Researcher: The target is a toxin, or possibly one domain of it, from an unclassified member of the Opitutaceae. Its sequence is MSRYHLTPVALADATSIQDYIAQDSPGAAVRWLDALEQLLSRLAENPQMGRPREELRPRLRSIPLGRYVVFYRESKRGVEIIRVLHSARDIQTLFSRS

The starting design, a helical minibinder of 88 residues, is DDEEDRARDRYYSLFHRFSNENRPIAKELAASARRGDVDEDLLREFRRRLAGVLAEMRSLRRFLYGEDGDVSEDELLEDFLAYVENTQ

The two are predicted to dock like this:
């Protein structure tokens, strides 16, 4: 029984990252996906682990995973994963265009 | 839970279909937003199209994630733009 769910955007984010890593190292891509899944499982058990990011969206939180940042929101059944982004990206701009 | 699974499948199906049907306009809006020169007529048209699916998508999200899972039109618009930028 899963307690976390990726939005379509978050799934696209994770897939793109996995593909990027796999170009250089398929083994590293597998390890990265495993690390992501373990983090998401922990978030589902303790949704308040990440820091609040209300300045980006209401009720949004973030938590790092290596060079990436996982953005998520608590839901009634666990957590909803909103985005998975490289930490060097201009996060403010990505969330503010609407 | 079969009801939750069907609702989630429906939500993803609506999201993907809307994204595919509106990919060109969404790509142009995303590009113009990055430049800081959003085409207001194009944005208005995209919002008009989005209105056609908004109620069902919000209803599905409230069912799946509760009241805290509700989304604004602007938030959903941003999600479509980000999705199109990440795919193809």
């Amino acid at each position: 029984m899963s307690r976390y769910h990726l939005t379509p955007v978050a799934l696209a984010d994770a897939t793109s990252i996995q593909d990027y890593i796999a170009q250089d190292s398929p083994g590293a891509a597998v390890r990265w996906l495993d690390a992501l899944e373990q983090l998401l499982s922990r978030l589902a058990e303790n949704p308040q682990m990440g820091r609040p990011r209300e300045e980006l969206r209401p009720r949004l939180r973030s938590i790092p995973l290596g060079r990436y940042v996982v953005f998520y929101r608590e839901s009634k059944r666990g957590v909803e994963i909103i985005r998975v982004l490289h930490s060097a990206r201009d996060i403010q701009t990505l969330f503010s265009r609407s | 839970d079969d009801e939750e699974d069907r609702a989630r499948d429906r939500y993803y199906s609506l999201f993907h279909r809307f994204s595919n049907e509106n990919r060109p306009i969404a790509k142009e809006l995303a590009a113009s937003a990055r430049r800081g020169d959003v085409d207001e007529d194009l944005l208005r048209e995209f919002r008009r199209r989005l209105a056609g699916v908004l109620a069902e998508m919000r209803s599905l999200r409230r069912f799946l994630y509760g009241e805290d899972g509700d989304v604004s039109e602007d938030e959903l618009l941003e999600d479509f733009l980000a999705y199109v930028e990440n795919t193809q």

Where is the site?

Modeller: It spans the target's helical residues around Pro8, Val9 and Ala12, strand residues including His5, Arg73 and Glu80, and loops bearing Arg57, Arg59, Arg77, Arg97 and Ser98. Every structure and outcome here is a computer prediction, not a laboratory measurement. Each step is compared with the parent sequence, meaning the best design so far.

Researcher: Take E75L. The binder's Glu75, in helix 3, lies against target Arg57 and forms a salt bridge with Arg73. How does the edit affect the predicted bound state?

Modeller: It is greatly destabilised. Leucine only grazes Arg57, and other links go too, including binder Asp79's salt bridge to that arginine. This basic patch probably needs a negative partner.

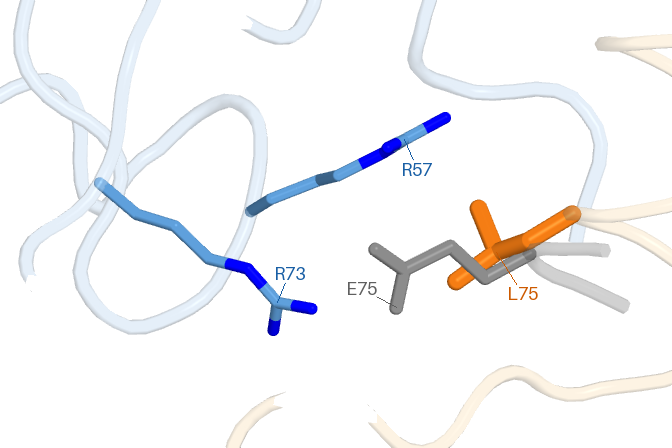
E75L is shown by target Arg57 and Arg73, with the old side chain gray, the new one orange and the target's residues blue. The close-ups each come from a single predicted structure, whose polar contacts are dashed; the text goes by what most predictions agree on, which may be fewer bonds.

Researcher: Next door, binder Asp74 rests on target Ser98 and hydrogen-bonds to it through the backbone. Tell me what D74A does to predicted affinity.

Modeller: It leaves it about the same. Alanine hardly reaches Ser98, so that contact seems dispensable.

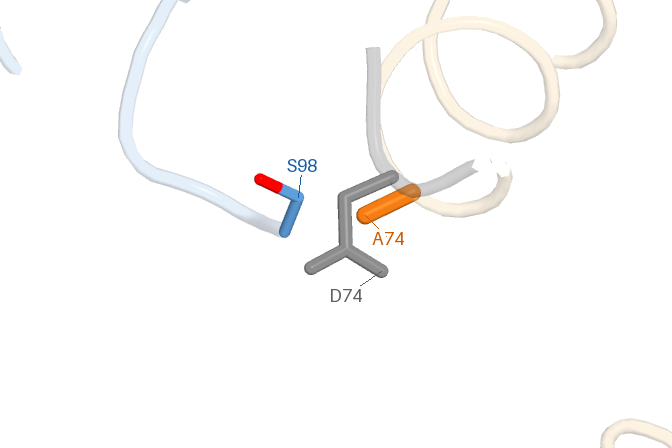
D74A is shown with target Ser98.

Researcher: Consider F15M/A33D/V71A/L81V. In binder helix 1, Phe15 sits on target Pro8 and Ala33 brushes Arg97. Val71 in the loop and Leu81 in helix 3 have no lasting target contact. Can this variant out-bind the parent sequence?

Modeller: No, it is predicted to fall far short, with no reliable placement on the target. Losing the ring on Pro8 or loosening the binder's fold could be responsible, but these edits cannot be separated.

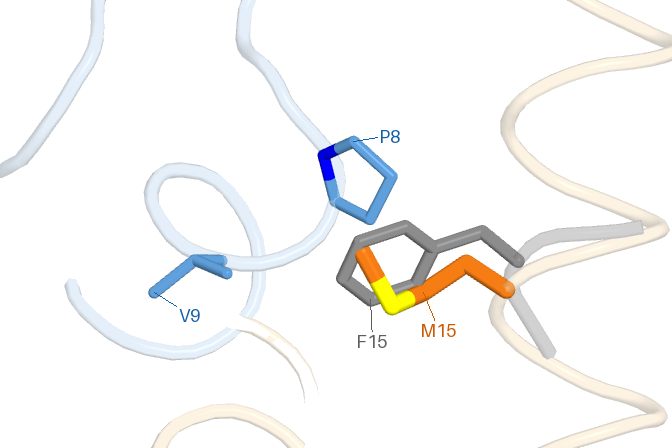
F15M is shown with target Pro8 and Val9.

Researcher: Binder Arg8, in helix 1, both packs against and hydrogen-bonds to target His5. Does R8M improve predicted binding?

Modeller: No, it's roughly neutral. Methionine keeps the packing without the hydrogen bond, and binder Tyr65 now meets His5 as well. Nonpolar contact appears sufficient here.

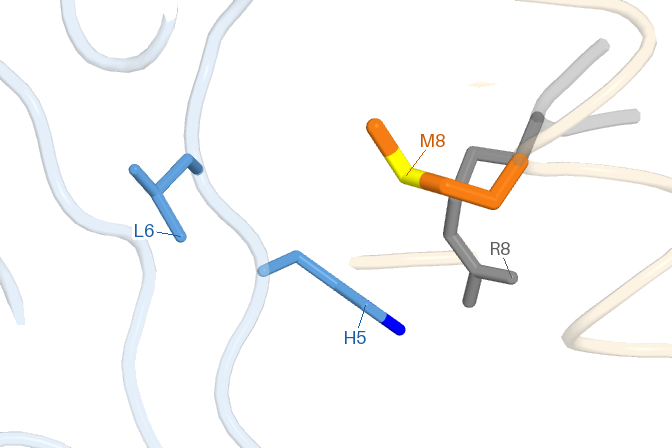
R8M is shown with target His5 and Leu6.

Researcher: Binder Glu78, in helix 3, lies against target Arg97 and Ser98. Does E78P hurt modelled binding?

Modeller: Yes, it does. Proline retains the Arg97 contact but loses Ser98. It also removes a negative charge and the backbone NH that a helix uses for hydrogen bonding, either of which could explain the cost.

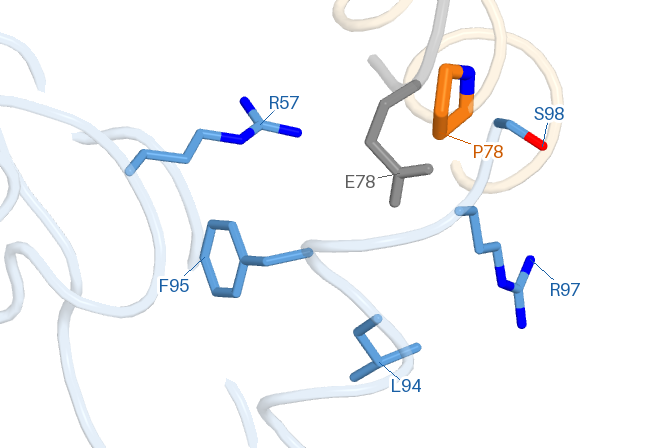
E78P is shown with target Arg57, Leu94, Phe95, Arg97 and Ser98.

Researcher: In helix 2, binder Tyr65 rests on target Ser75 and Glu80. How would you characterise the impact of Y65W on the computed complex?

Modeller: It is destabilised. Tryptophan keeps those neighbours and adds His5, so the contacts don't explain the loss. The larger ring may simply fit less comfortably.

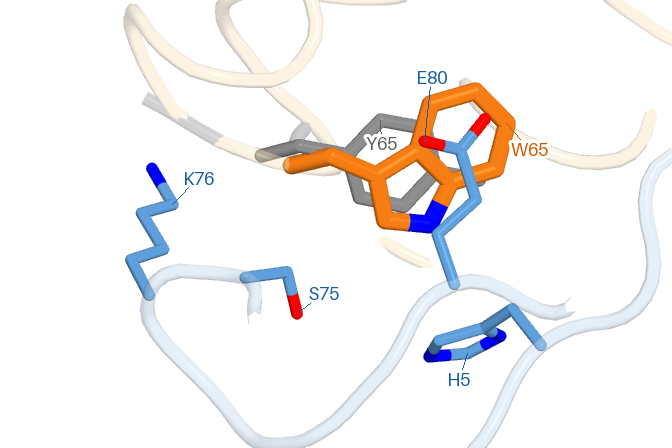
Y65W is shown with target His5, Ser75, Lys76 and Glu80.

Researcher: Now Y12G/D74E/E75Q/L77I. Binder Tyr12, in helix 1, covers target Pro8 and hydrogen-bonds to the Leu6 backbone. Asp74 and Leu77 meet target Ser98, the latter only faintly, and Glu75 engages Arg57 and Arg73. What happens to predicted affinity?

Modeller: It drops sharply, and no dependable binding position emerges. Neutralising Glu75 is a plausible cause, given E75L, but glycine could also weaken helix 1. No single edit can be blamed.

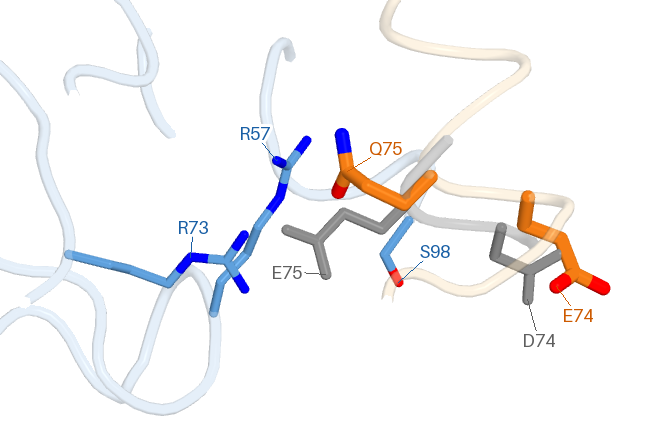
E75Q and D74E are shown with target Arg57, Arg73 and Ser98.

Researcher: Binder Ala30, in helix 1, just brushes target Arg97. Can A30G out-bind the parent sequence?

Modeller: No, the prediction is about a tie. Glycine has no persistent target contact, and the backbone hydrogen bond between binder Phe63 and target Lys76 disappears without evident cost.

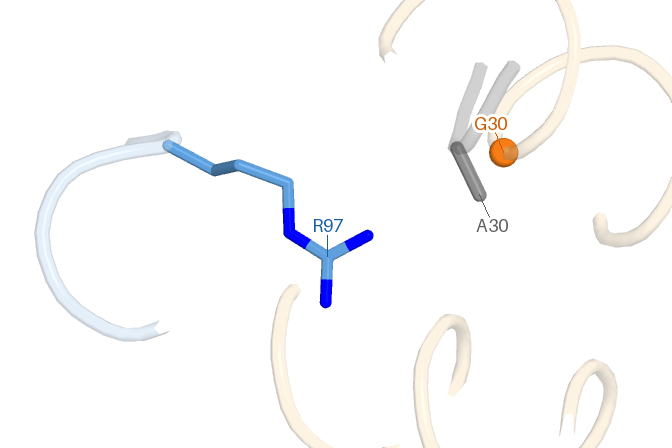
A30G is shown with target Arg97.

Researcher: Does A30V, a larger side chain at that same marginal Arg97 contact, improve predicted binding?

Modeller: No, it's roughly neutral too. Valine finds no regular partner on the target. With smaller and larger residues tolerated, this position seems peripheral.

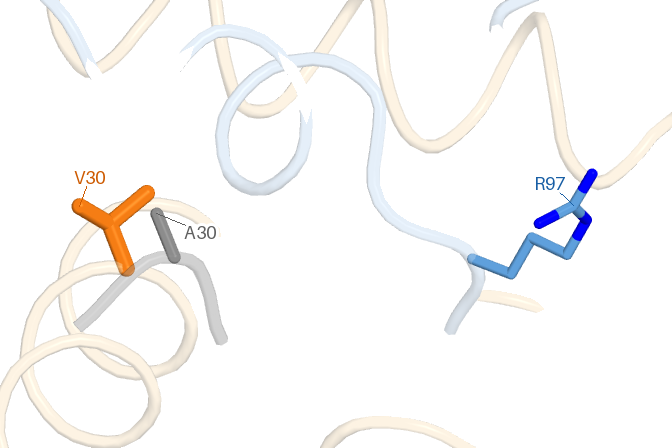
A30V is shown with target Arg97.

Researcher: Binder His16, in helix 1, only skims target Pro8. Does H16V hurt modelled binding?

Modeller: No, it helps. Valine packs against Pro8 and binder Phe15 gains contact with target Val9, although Tyr12 loses its hydrogen bond to target Leu6. A compact hydrophobic side chain probably suits this nonpolar patch better than histidine. H16V joins the parent sequence.

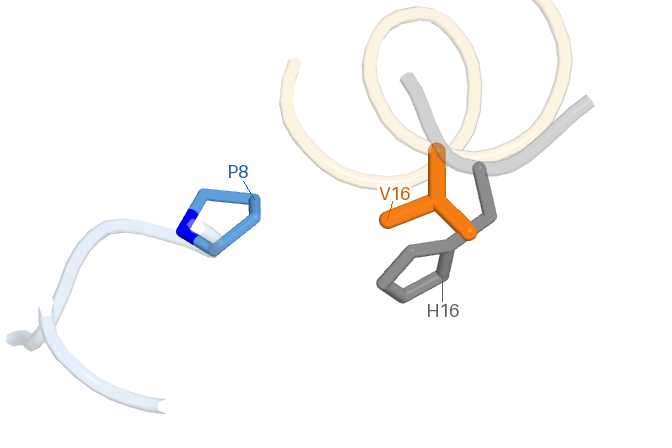
H16V is shown with target Pro8.

Researcher: In this parent sequence, binder Glu78 makes only glancing contact with target Arg57, Ser96, Arg97 and Ser98. What is the impact of E78D on the predicted bound state?

Modeller: It is essentially unaltered. Aspartate settles against Ser98, hydrogen-bonding to its side chain and backbone, and binder Tyr12 regains its bond to target Leu6. Such bonds may merely replace bonds to water. The parent sequence keeps Glu78.

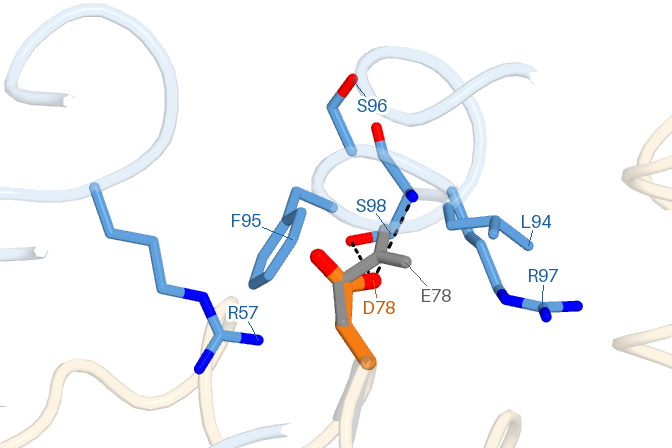
E78D is shown with target Arg57, Leu94, Phe95, Ser96, Arg97 and Ser98.

Researcher: Near the end of helix 3, binder Asn86 hydrogen-bonds to target Asp13. Tell me what N86A does to computed affinity.

Modeller: It leaves it much as it was. The Asp13 bond gives way to a backbone hydrogen bond with target Ser16, suggesting that the asparagine side chain is not essential.

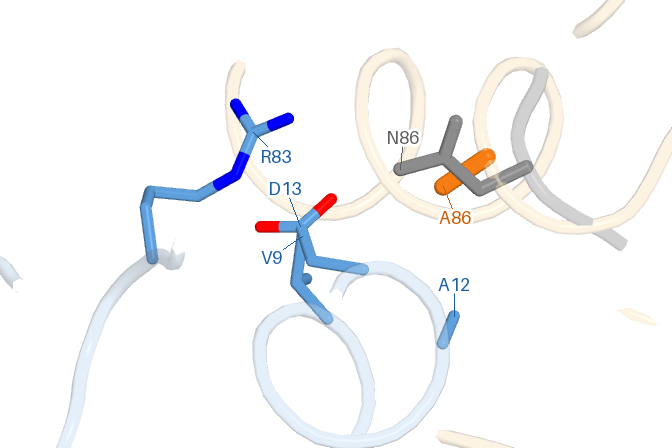
N86A is shown with target Val9, Ala12, Asp13 and Arg83.

Researcher: Binder Asp70, in the loop before helix 3, has no consistent contact with the target. Can D70E out-bind the parent sequence?

Modeller: Yes, it is predicted to. Glutamate only just reaches target Arg59, so the contacts explain little. The longer side chain may bring its negative charge nearer that arginine, or suit the loop better. D70E is carried forward alongside H16V.

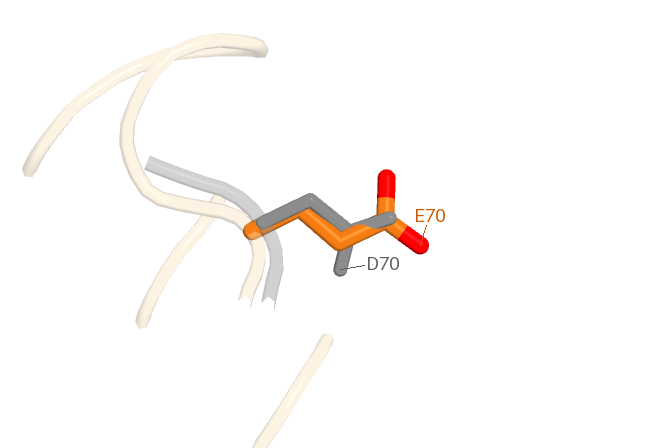
D70E is shown alone, with no target residue near enough to draw.

Researcher: Binder Ala82, in helix 3, lightly touches target Val9 and Arg83. Does A82Q improve predicted binding?

Modeller: No, it makes it much worse. Glutamine grazes those residues and Leu94, while binder Tyr12, Phe15 and Val16 lose their packing on target Leu6, Val9 and Pro8, respectively. The extra bulk probably wedges the surfaces apart.

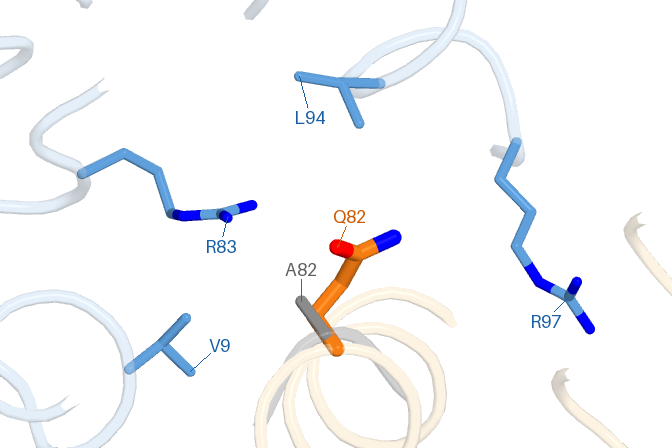
A82Q is shown with target Val9, Arg83, Leu94 and Arg97.

Researcher: Binder Glu75 now forms salt bridges with target Arg57 and Arg73. Does E75P hurt modelled binding?

Modeller: Yes, severely, and the binder has no trustworthy docked position. Proline may distort the helix, but leucine was also very costly, so the missing charge is the likely common cause.

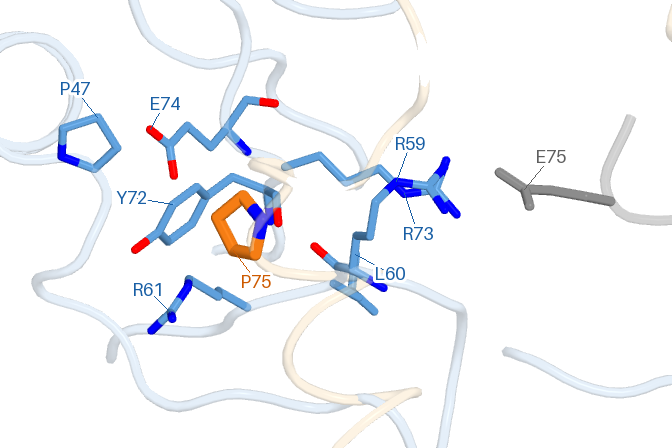
E75P is overlaid on the parent sequence's pose, with target Pro47, Arg59, Leu60, Arg61, Tyr72, Arg73 and Glu74.

Researcher: Binder Phe15 lies across target Pro8 and Val9. How would you characterise the effect of F15R on the predicted bound state?

Modeller: It is strongly destabilised, leaving the binder's placement uncertain. Arginine would put a charge against a nonpolar surface and remove the flat ring that covers it. The earlier variant containing F15M is consistent with the ring mattering, though it held other edits.

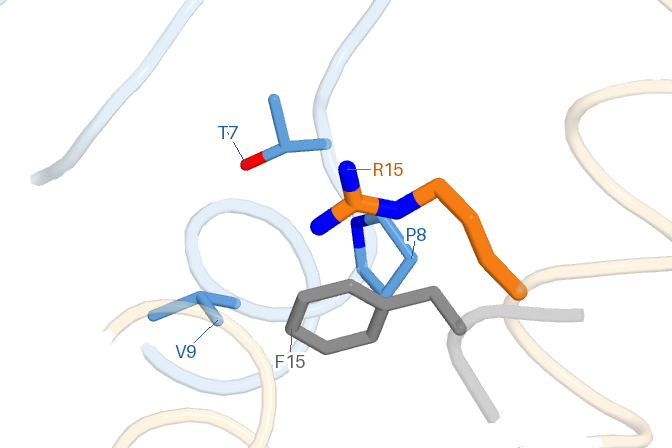
F15R is shown with target Thr7, Pro8 and Val9.

Researcher: Binder Glu28, in helix 1, makes no sustained target contact. What does E28A do to expected affinity?

Modeller: It leaves it about unchanged. Alanine also stays clear of the target, so the position probably lies outside the interface.

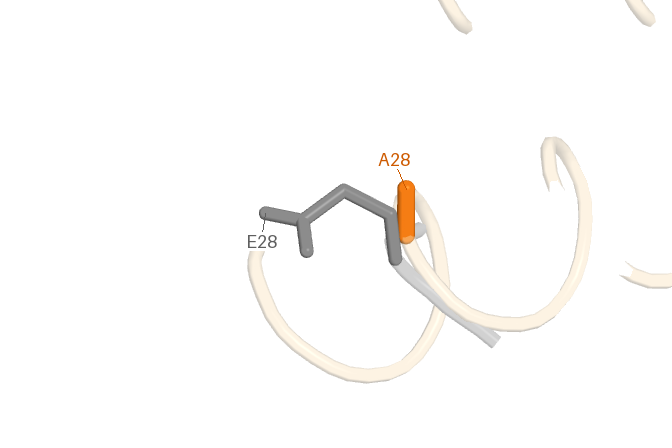
E28A is shown alone, as no target residue lies close enough to draw.

Researcher: Take R8L/Y12D/E78D/N86I. Binder Arg8 rests on target His5, near the like charge of Arg3. Tyr12 lies along target Leu6, Thr7 and Pro8, bonding to the Leu6 backbone. Glu78 pairs with target Arg57 and leans on Arg97, while Asn86 bonds to target Asp13. Can this variant out-bind the parent sequence?

Modeller: Yes, in the prediction it can, and all these edits are kept. Binder Leu8 packs on target His5 without repelling Arg3, and Asp12 hydrogen-bonds to His5 while touching Pro8. Asp78 rests on target Arg97 and bonds to Ser98, and Ile86 sits against Ala12. Better charge matching and added nonpolar contact may both help, but no edit can take the credit. E78D alone was neutral in an earlier parent sequence.

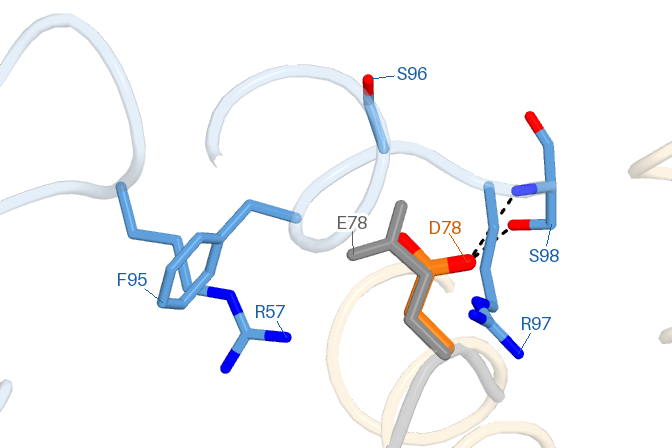
E78D is shown with target Arg57, Phe95, Ser96, Arg97 and Ser98.

Researcher: Which design is best overall?

Modeller: That last one, which carries R8L/Y12D/H16V/D70E/E78D/N86I. It has a confidently modelled interface and is predicted to bind far better than the start. Its sequence is DDEEDRALDRYDSLFVRFSNENRPIAKELAASARRGDVDEDLLREFRRRLAGVLAEMRSLRRFLYGEDGEVSEDELLDDFLAYVEITQ

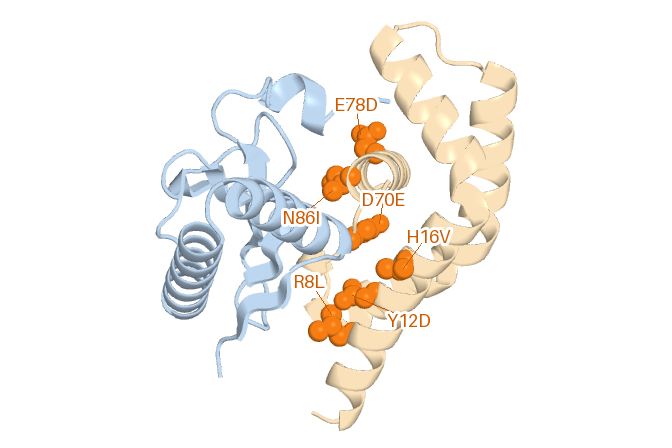
The whole final complex shows the target in pale blue, the binder in pale orange and side chains that differ from the start as orange spheres.

Researcher: What does this target want from a binder?

Modeller: The predictions favor nonpolar cover for target Pro8, Val9 and Ala12, and acids facing its arginines. On the binder, that means phenylalanine at 15, a compact hydrophobic residue such as valine at 16, and glutamate at 75 for target Arg57 and Arg73. Glutamate is preferred to aspartate at 70, and either acid serves at 78. Leu8, Asp12 and Ile86 are favored as part of a set. Binder Tyr83 on the nonpolar patch and the salt bridges from Glu4, Arg61, Asp79 and Glu85 also feature in the final interface, though no edit tests them.

The predictions disfavor removing the charge at binder position 75, putting arginine at 15, placing proline at 75 or 78, and enlarging Ala82 to glutamine or Tyr65 to tryptophan. Positions 28, 30 and 74 look tolerant, and extra contacts alone do not guarantee better predicted binding.